Editing a minibinder against an archaeal DUF424 protein

The target is a DUF424 domain-containing protein from an unclassified archaeon. Its binding site centres on the last β-strand of the chain and takes in the neighbouring sheet, loops and helices.

Target sequence: MHGLRRQVPHKNMIFSKTHKSGNELLLSACDSSLIGSKLTNGEGGVIEVSENFYGNTETTPEQLLILIRSATIVNLLGQETIKAAAENKICTPENIITIQGVPHAQIFRIF

Starting binder, 90 residues: MKKRRLFDIKYYDKDGGRIVLGIDVEKREDEDDEEFEKRVKHYEEILRAIEESYPPLSEEYDINDPESLLKLLKKFKKLIKELAKKRRKR

Computed backbone of the complex, before any changes:
């Protein structure tokens, strides 16, 4: 009975997680609907889209861009996640590969 | 945020899968365009040398384990930084 709040966001959200290791700050983000999925890499391997890696923190496109600007390594998975990044010139079509129909990009940022 | 995409580097995992890694070099605020282009060329030379080394960077990772991939990305970033520092010394 408590699903009545009009402000509840759209079901397919962006989840993200920040991983810190020394001077590196990795931002991983993916479409929330992908968590728990298994994707093939086209060569027979199966990739599980892990909550441990991509997180479970709801992230708006605006928040995602702020997190990306702070990161030194960026890993993005999913249509909505890639759309948000591409519309703001974080990635380009040349960066984007497809894993079982799911777009994916990995970016190192060198300053 | 001005950046230059240098190239995609390809890795092969233990199952023969391929990963494409984009590398961005970002212009600094204290850097003019000529300085930026020189630094971009410097990194381009480093990255081509790494690409020509072939697969020592691709060994022993498991694309089905996200922590293995994170370890690979950290190792690769460290290698780029180390090579850039050595080549930047006068």
């Amino acid at each position: 009975m408590h699903g009545l709040r009009r402000q509840v966001p759209h079901k397919n959200m962006i989840f993200s997680k920040t991983h810190k290791s020394g001077n590196e700050l990795l931002l991983s983000a993916c479409d929330s609907s992908l968590i728990g999925s298994k994707l093939t890499n086209g060569e027979g391997g199966v990739i599980e889209v892990s909550e441990n890696f991509y997180g479970n923190t709801e992230t708006t496109p605006e928040q995602l861009l702020i997190l990306i600007r702070s990161a030194t390594i960026v890993n993005l998975l999913g249509q909505e996640t890639i759309k948000a990044a591409a519309e703001n010139k974080i990635c380009t079509p040349e960066n984007i590969i497809t894993i079982q129909g799911v777009p994916h990009a990995q970016i190192f940022r060198i300053f | 945020m001005k950046k230059r995409r240098l190239f995609d580097i390809k890795y092969y995992d233990k199952d023969g899968g391929r990963i494409v890694l984009g590398i961005d070099v970002e212009k600094r605020e204290d850097e003019d365009d000529e300085e930026f282009e020189k630094r971009v060329k410097h990194y381009e030379e480093i990255l081509r040398a790494i690409e020509e080394s072939y697969p020592p960077l691709s060994e022993e990772y498991d694309i089905n384990d996200p922590e293995s991939l994170l370890k690979l990305l950290k190792k690769f970033k460290k290698l780029i930084k180390e090579l850039a520092k050595k080549r930047r010394k006068r």

The binder's second strand pairs with the target backbone at Gln106, Phe108 and Ile110, while its second helix lies across the target's sheet. Below, edits and bare position numbers refer to the binder, and three-letter residues belong to the target unless stated otherwise. However plausible they look, all structures and binding effects here are computed, not measured.

1. The first step combines G16E, D24Y and R39H. The aspartate rests against Ile107, its backbone paired with Phe108 and Ile110, while the other two only graze the target. The variant is predicted to bind more weakly than the start and has no reliable pose. A bulky ring may fit poorly at position 24, but the cause is unresolved.

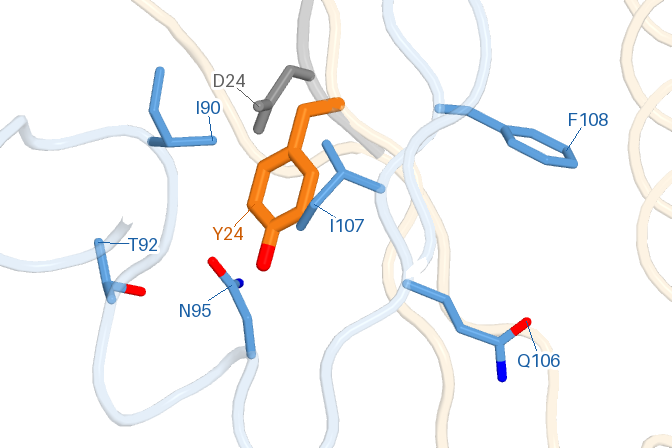
D24Y laid onto the earlier pose near Ile90 and Ile107, with the old side chain gray, the new one orange and target residues blue. Throughout, dashed lines are the polar contacts of just the one model drawn; the text counts only contacts that most of the models share.

2. Next come E26D, R28P and I80S. The glutamate forms a salt bridge with Arg109, and the others brush Phe111 and Ile110, respectively. Predicted affinity is essentially unchanged. Aspartate keeps the salt bridge and backbone pairing, and the faint contacts lost at 28 and 80 seem dispensable.

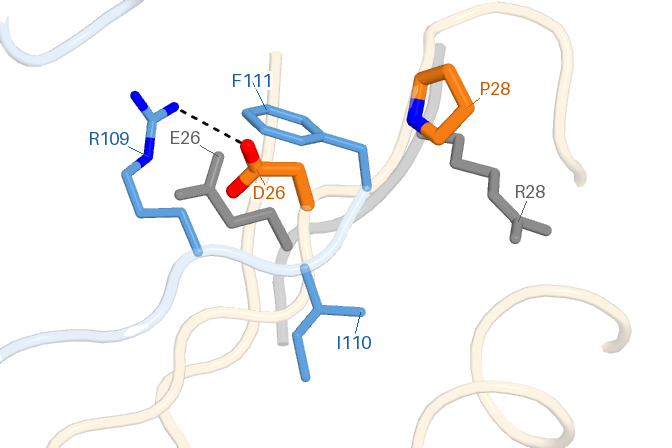
E26D and R28P beside Arg109, Ile110 and Phe111.

3. V20A, L70V and L73Q alter a valine against Ile97, a leucine grazing Leu26, and another leucine on Ile73 and Phe108. Predicted binding stays level, so the start remains the best design so far. Alanine makes only light contact, but the new valine reaches Ser21 and Glu24, and glutamine keeps its predecessor's partners. Small gains and losses may cancel.

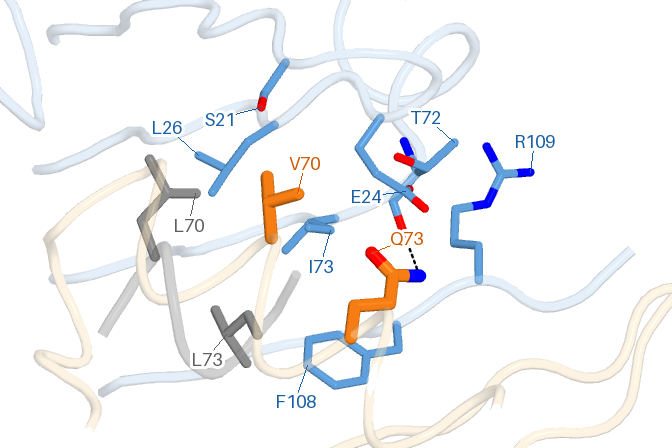
L73Q and L70V near Ser21, Glu24, Ile73 and Phe108.

4. D15G, D24M and N64S replace a loop aspartate near Glu43, the aspartate on Ile107, and an asparagine hydrogen-bonded to the Val46 backbone. Predicted affinity increases, and all three edits are carried forward. Methionine preserves the strand pairing and spans Ile90, Ile107 and Arg109, while the new loop residues touch only lightly. A flexible, nonpolar chain probably suits those isoleucines better than a carboxylate, though its contribution is not isolated.

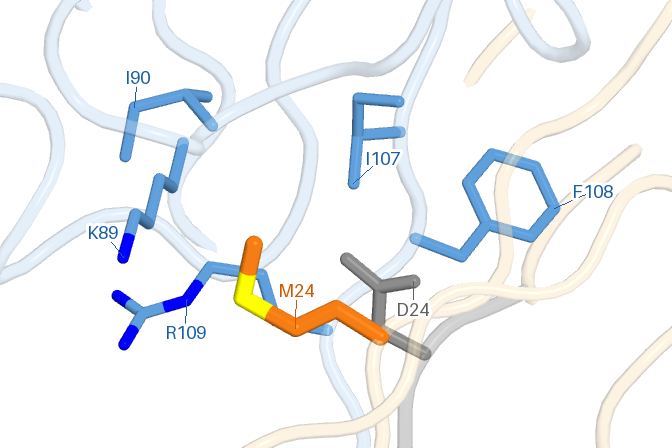
D24M among Ile90, Ile107 and Arg109.

5. V20M, L72V and K77G change a valine against Asn95 and Ile97, a leucine on Phe108, and a lysine now salt-bridged to Glu24. This design is predicted to bind more weakly than the best design so far. The salt bridge disappears, positions 72 and 73 lose their packing on Phe108, and methionine sits loosely. Any of these losses could contribute.

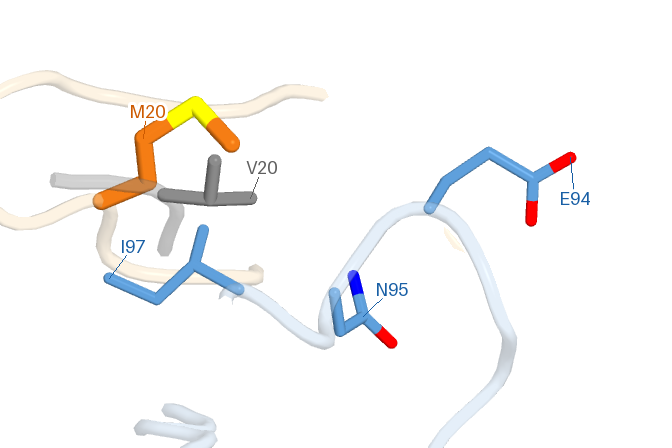
V20M beside Glu94, Asn95 and Ile97.

6. This step tries L6Y, I23G and F76Q. The leucine lies along Ile90, Cys91 and Thr92, the isoleucine meets Phe108 and Ile110, and the phenylalanine also meets Phe108. Predicted affinity falls sharply, leaving no dependable pose. Stripping nonpolar cover from Phe108 is a likely cause, and glycine may also loosen the pairing strand.

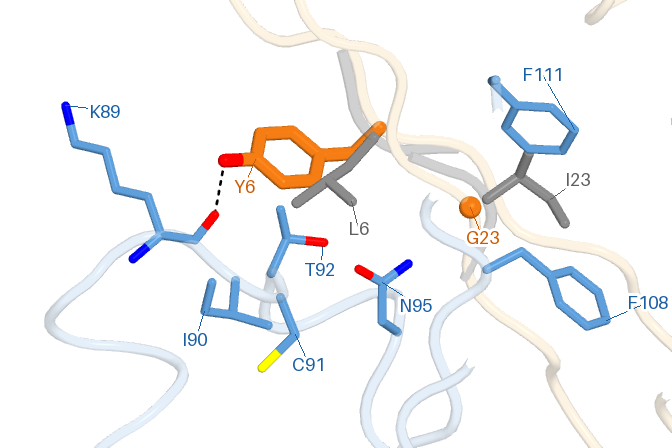
L6Y and I23G with Ile90, Cys91, Thr92 and Phe108.

7. I19V, M24R and L69I affect an isoleucine skimming Ile97, the methionine between Ile90 and Ile107, and a leucine against Leu26, Phe53, Asn75 and Gln106. Predicted affinity hardly moves, and the edits are dropped. The new isoleucine retains Leu26 and Phe53. Arginine leans on Ile90 and bonds to the Lys89 backbone, perhaps offsetting repulsion from nearby Arg109.

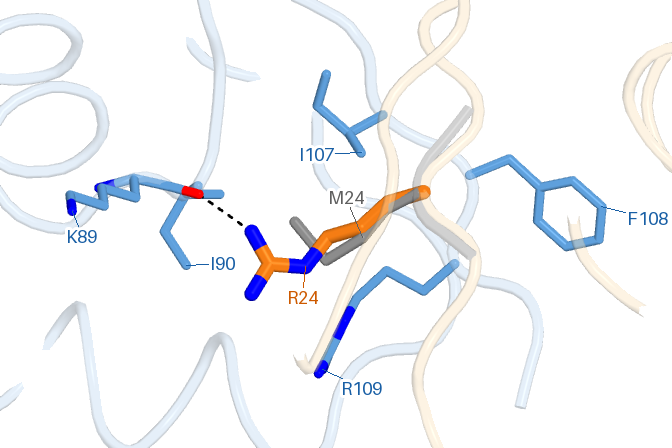
M24R near Lys89, Ile90 and Arg109.

8. E26K, L69E and F76Q replace the salt-bridge partner of Arg109, the leucine on Leu26 and Phe53, and the ring against Phe108. The result is predicted to bind more weakly, with no trustworthy pose. Plausibly, lysine repels Arg109, glutamate is costly to bury, and glutamine covers Phe108 poorly.

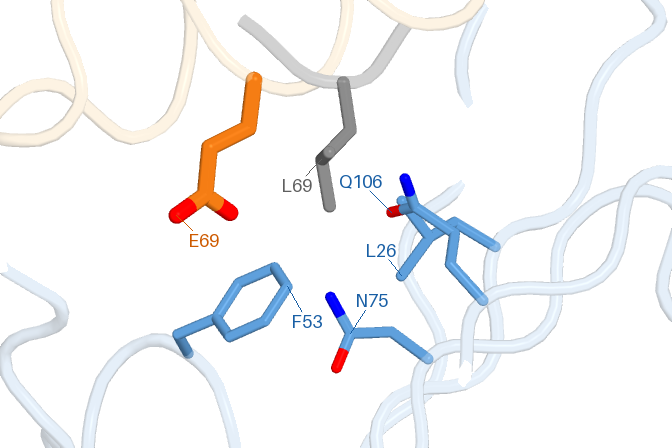
L69E laid onto the earlier pose among Leu26, Phe53, Asn75 and Gln106.

9. I23S, R28M and P66N change the isoleucine on Phe108 and Ile110, the arginine grazing Phe111, and a proline against His19 and Phe53. A large decrease in predicted affinity follows, and the pose is uncertain. As in step 6, position 23 loses its hydrophobic side chain, which suggests that it matters, although losing the proline may hurt too.

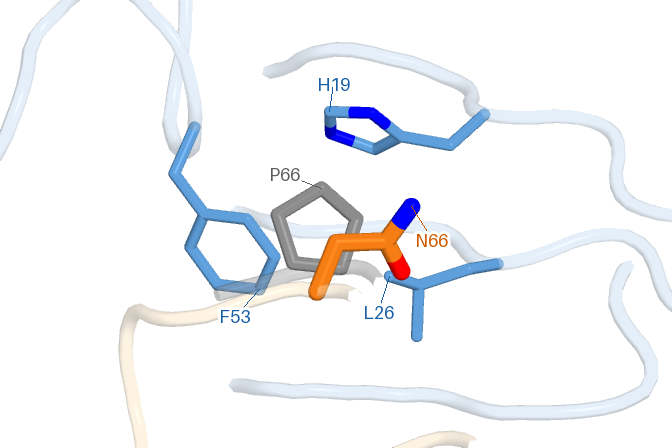
P66N near His19, Leu26 and Phe53.

10. L6M, R39P and K77E act on the leucine along Ile90, a first-helix arginine near Phe111, and the lysine paired with Glu24. The variant is predicted to bind much more weakly. With no reliable pose, the explanation rests on chemistry: proline can break the helix, and glutamate would face another acid.

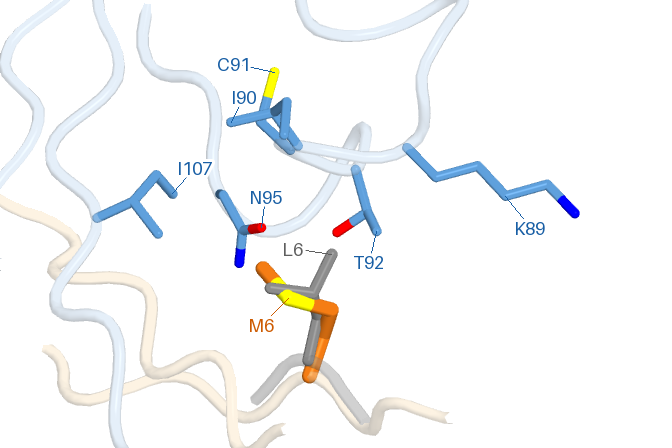
L6M beside Ile90, Cys91 and Thr92.

11. G17Q, E26Y and Y43M replace a glycine near Asn41, the glutamate paired with Arg109, and a tyrosine on Ile110. Predicted binding is about the same, and none is kept. Glutamine bonds to Asn41 and methionine still meets Ile110. The new tyrosine hydrogen-bonds to Arg109 and lies against Phe111, possibly making up for the salt bridge.

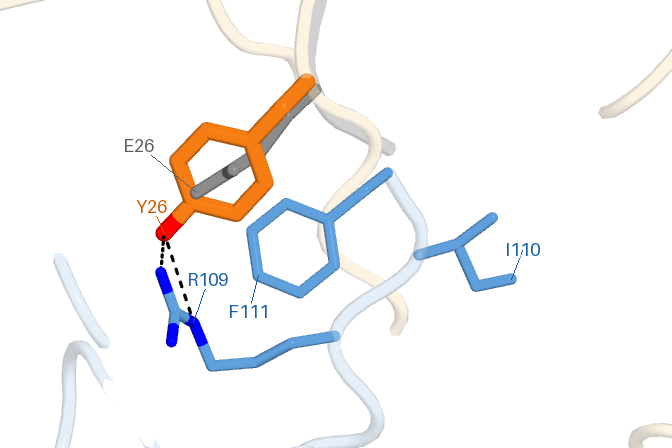
E26Y with Arg109, Ile110 and Phe111.

12. D8N, V20I and K71N involve an aspartate against Glu94, the valine on Asn95 and Ile97, and a lysine without a lasting target contact. This variant is predicted to bind more tightly and becomes the best design so far. Position 8 gains a hydrogen bond to Asn95, isoleucine keeps the valine's partners, and binder Leu6 reaches Asn95 and Ile107. Removing a negative charge beside Glu94 may be part of the benefit.

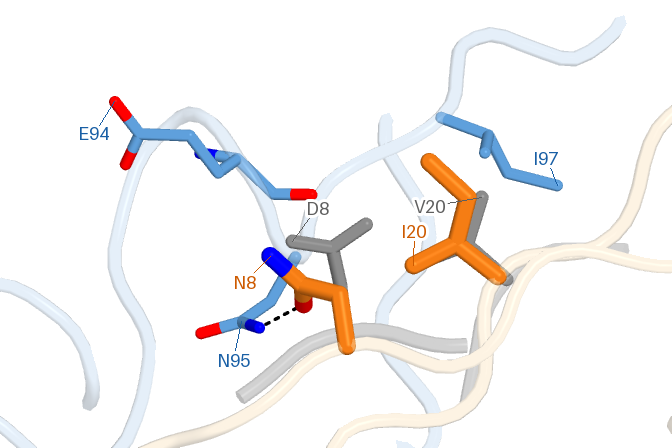
V20I and D8N beside Glu94, Asn95 and Ile97.

13. L6I, L21A and L69Q exchange three leucines, which touch Cys91, Asn95 and Ile107; Gln106 and Phe108; and Leu26, Phe53 and Gln106, respectively. Predicted affinity holds steady, and the edits are set aside. Position 6 loosens and alanine retains only Phe108, but glutamine adds a hydrogen bond to Gln106 that may compensate.

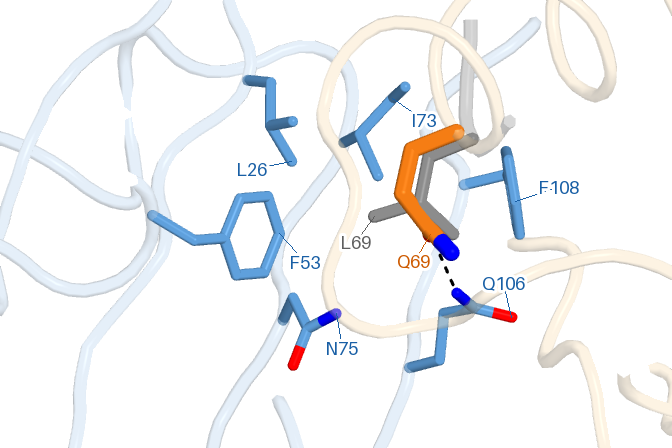
L69Q among Leu26, Phe53 and Gln106.

14. G15F, I63E and D65L all fall in loops. The isoleucine rests on Ile47 and bonds through its backbone to Asn75, while the glycine skims Glu43 and the aspartate Phe53. Predicted affinity decreases. Phenylalanine finds Glu43 and Gly45, but positions 63 and 65 disengage, perhaps because a carboxylate is a poor partner for Ile47.

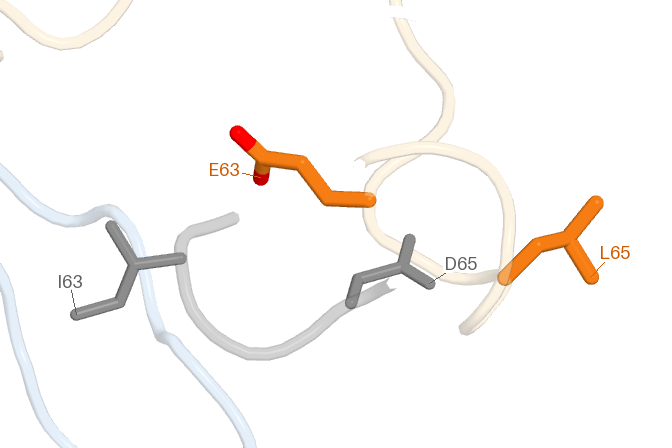
I63E and D65L, with the old binder laid onto the new pose and no target residue close enough to draw.

15. Next are R28M, R39Y and F76Y. Both arginines now hydrogen-bond to the Phe111 backbone, and the phenylalanine sits against Phe108. The design is predicted to bind more weakly. Methionine loses its hydrogen bond, while both tyrosines preserve the earlier contacts, so the contacts explain little. Losing two positive charges near the target's C-terminus could play a part.

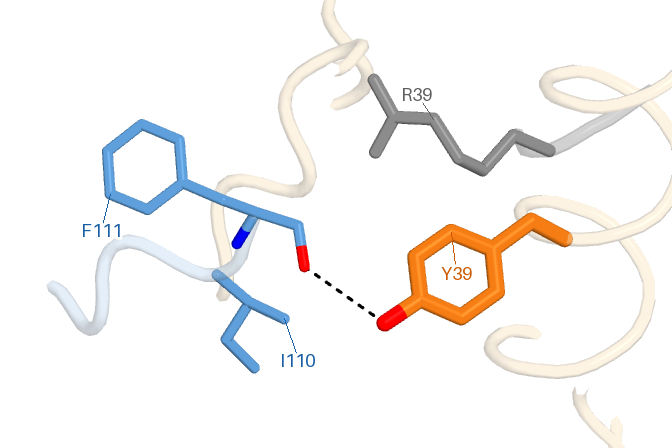
R39Y beside Ile110 and Phe111.

16. I19M, L21Q and L70I change an isoleucine brushing Asn41, the leucine on Gln106 and Phe108, and a leucine against Ser21, Glu24 and Ile73. Predicted affinity increases greatly, and all three are kept. Methionine reaches Ile97 and position 70 shifts to His19. Glutamine retains the leucine's packing while hydrogen-bonding to both the backbone and side chain of Gln106, an attractive explanation, although the edits are not tested separately.

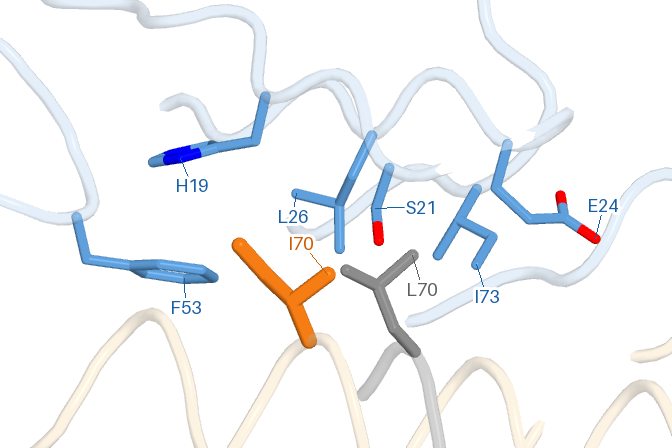
L70I near His19, Ser21, Glu24 and Ile73.

17. R4M, R18Q and Q21H replace an arginine on Lys89, another grazing Asn41 and Ile97, and the glutamine bonded to Gln106. The variant is predicted to bind far more weakly. Histidine still touches Gln106 and Phe108 but makes neither hydrogen bond, and binder Asn8 and Tyr61 lose theirs to Asn95 and Gln106. This supports a role for the polar network, though the Lys89 contact also fades.

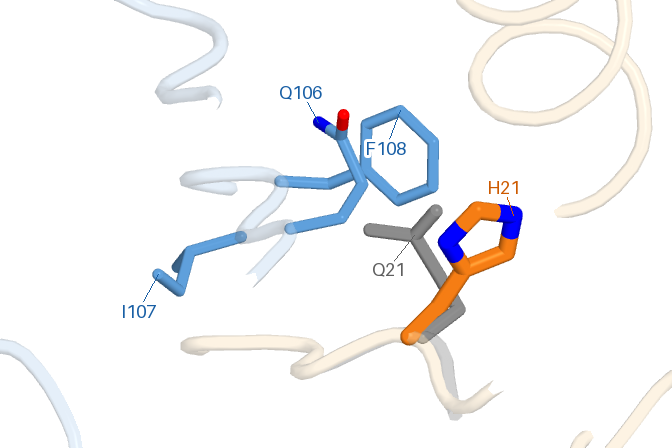
Q21H beside Gln106, Ile107 and Phe108.

The best design overall comes from step 16. It carries D8N, D15G, I19M, V20I, L21Q, D24M, N64S, L70I and K71N, has a confidently modelled interface, and is predicted to bind far more tightly than the start.

Final sequence: MKKRRLFNIKYYDKGGGRMIQGIMVEKREDEDDEEFEKRVKHYEEILRAIEESYPPLSEEYDISDPESLINLLKKFKKLIKELAKKRRKR

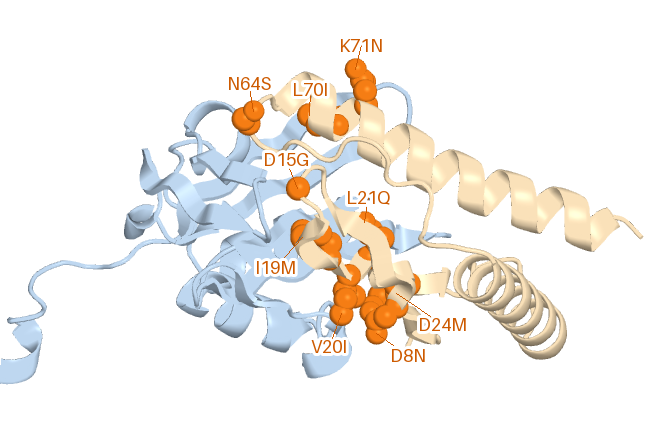
The whole final complex, with the target pale blue, the binder pale orange and side chains that differ from the start as orange spheres.

For this target, the predictions favor a binder strand paired with the backbone from Gln106 to Ile110 through positions 22, 24 and 26. Since edits always come in groups, side-chain preferences are inferences. Along that strand they point to glutamine at 21 for Gln106, methionine at 19 and isoleucine at 20 for Ile97, a hydrophobic residue at 23, and a long, flexible one at 24. Position 26 can engage Arg109 with either an acid or tyrosine.

Around the strand, the predictions favor a neutral amide at 8, nonpolar contact with Ile47 from 63 and with Phe53 from 66, phenylalanine at 76 against Phe108, and lysine at 77 opposite Glu24. They argue against glycine or serine at 23, histidine at 21, tyrosine at 24, lysine at 26, proline at 39, more polar residues at 76, and acids at 63, 69 or 77.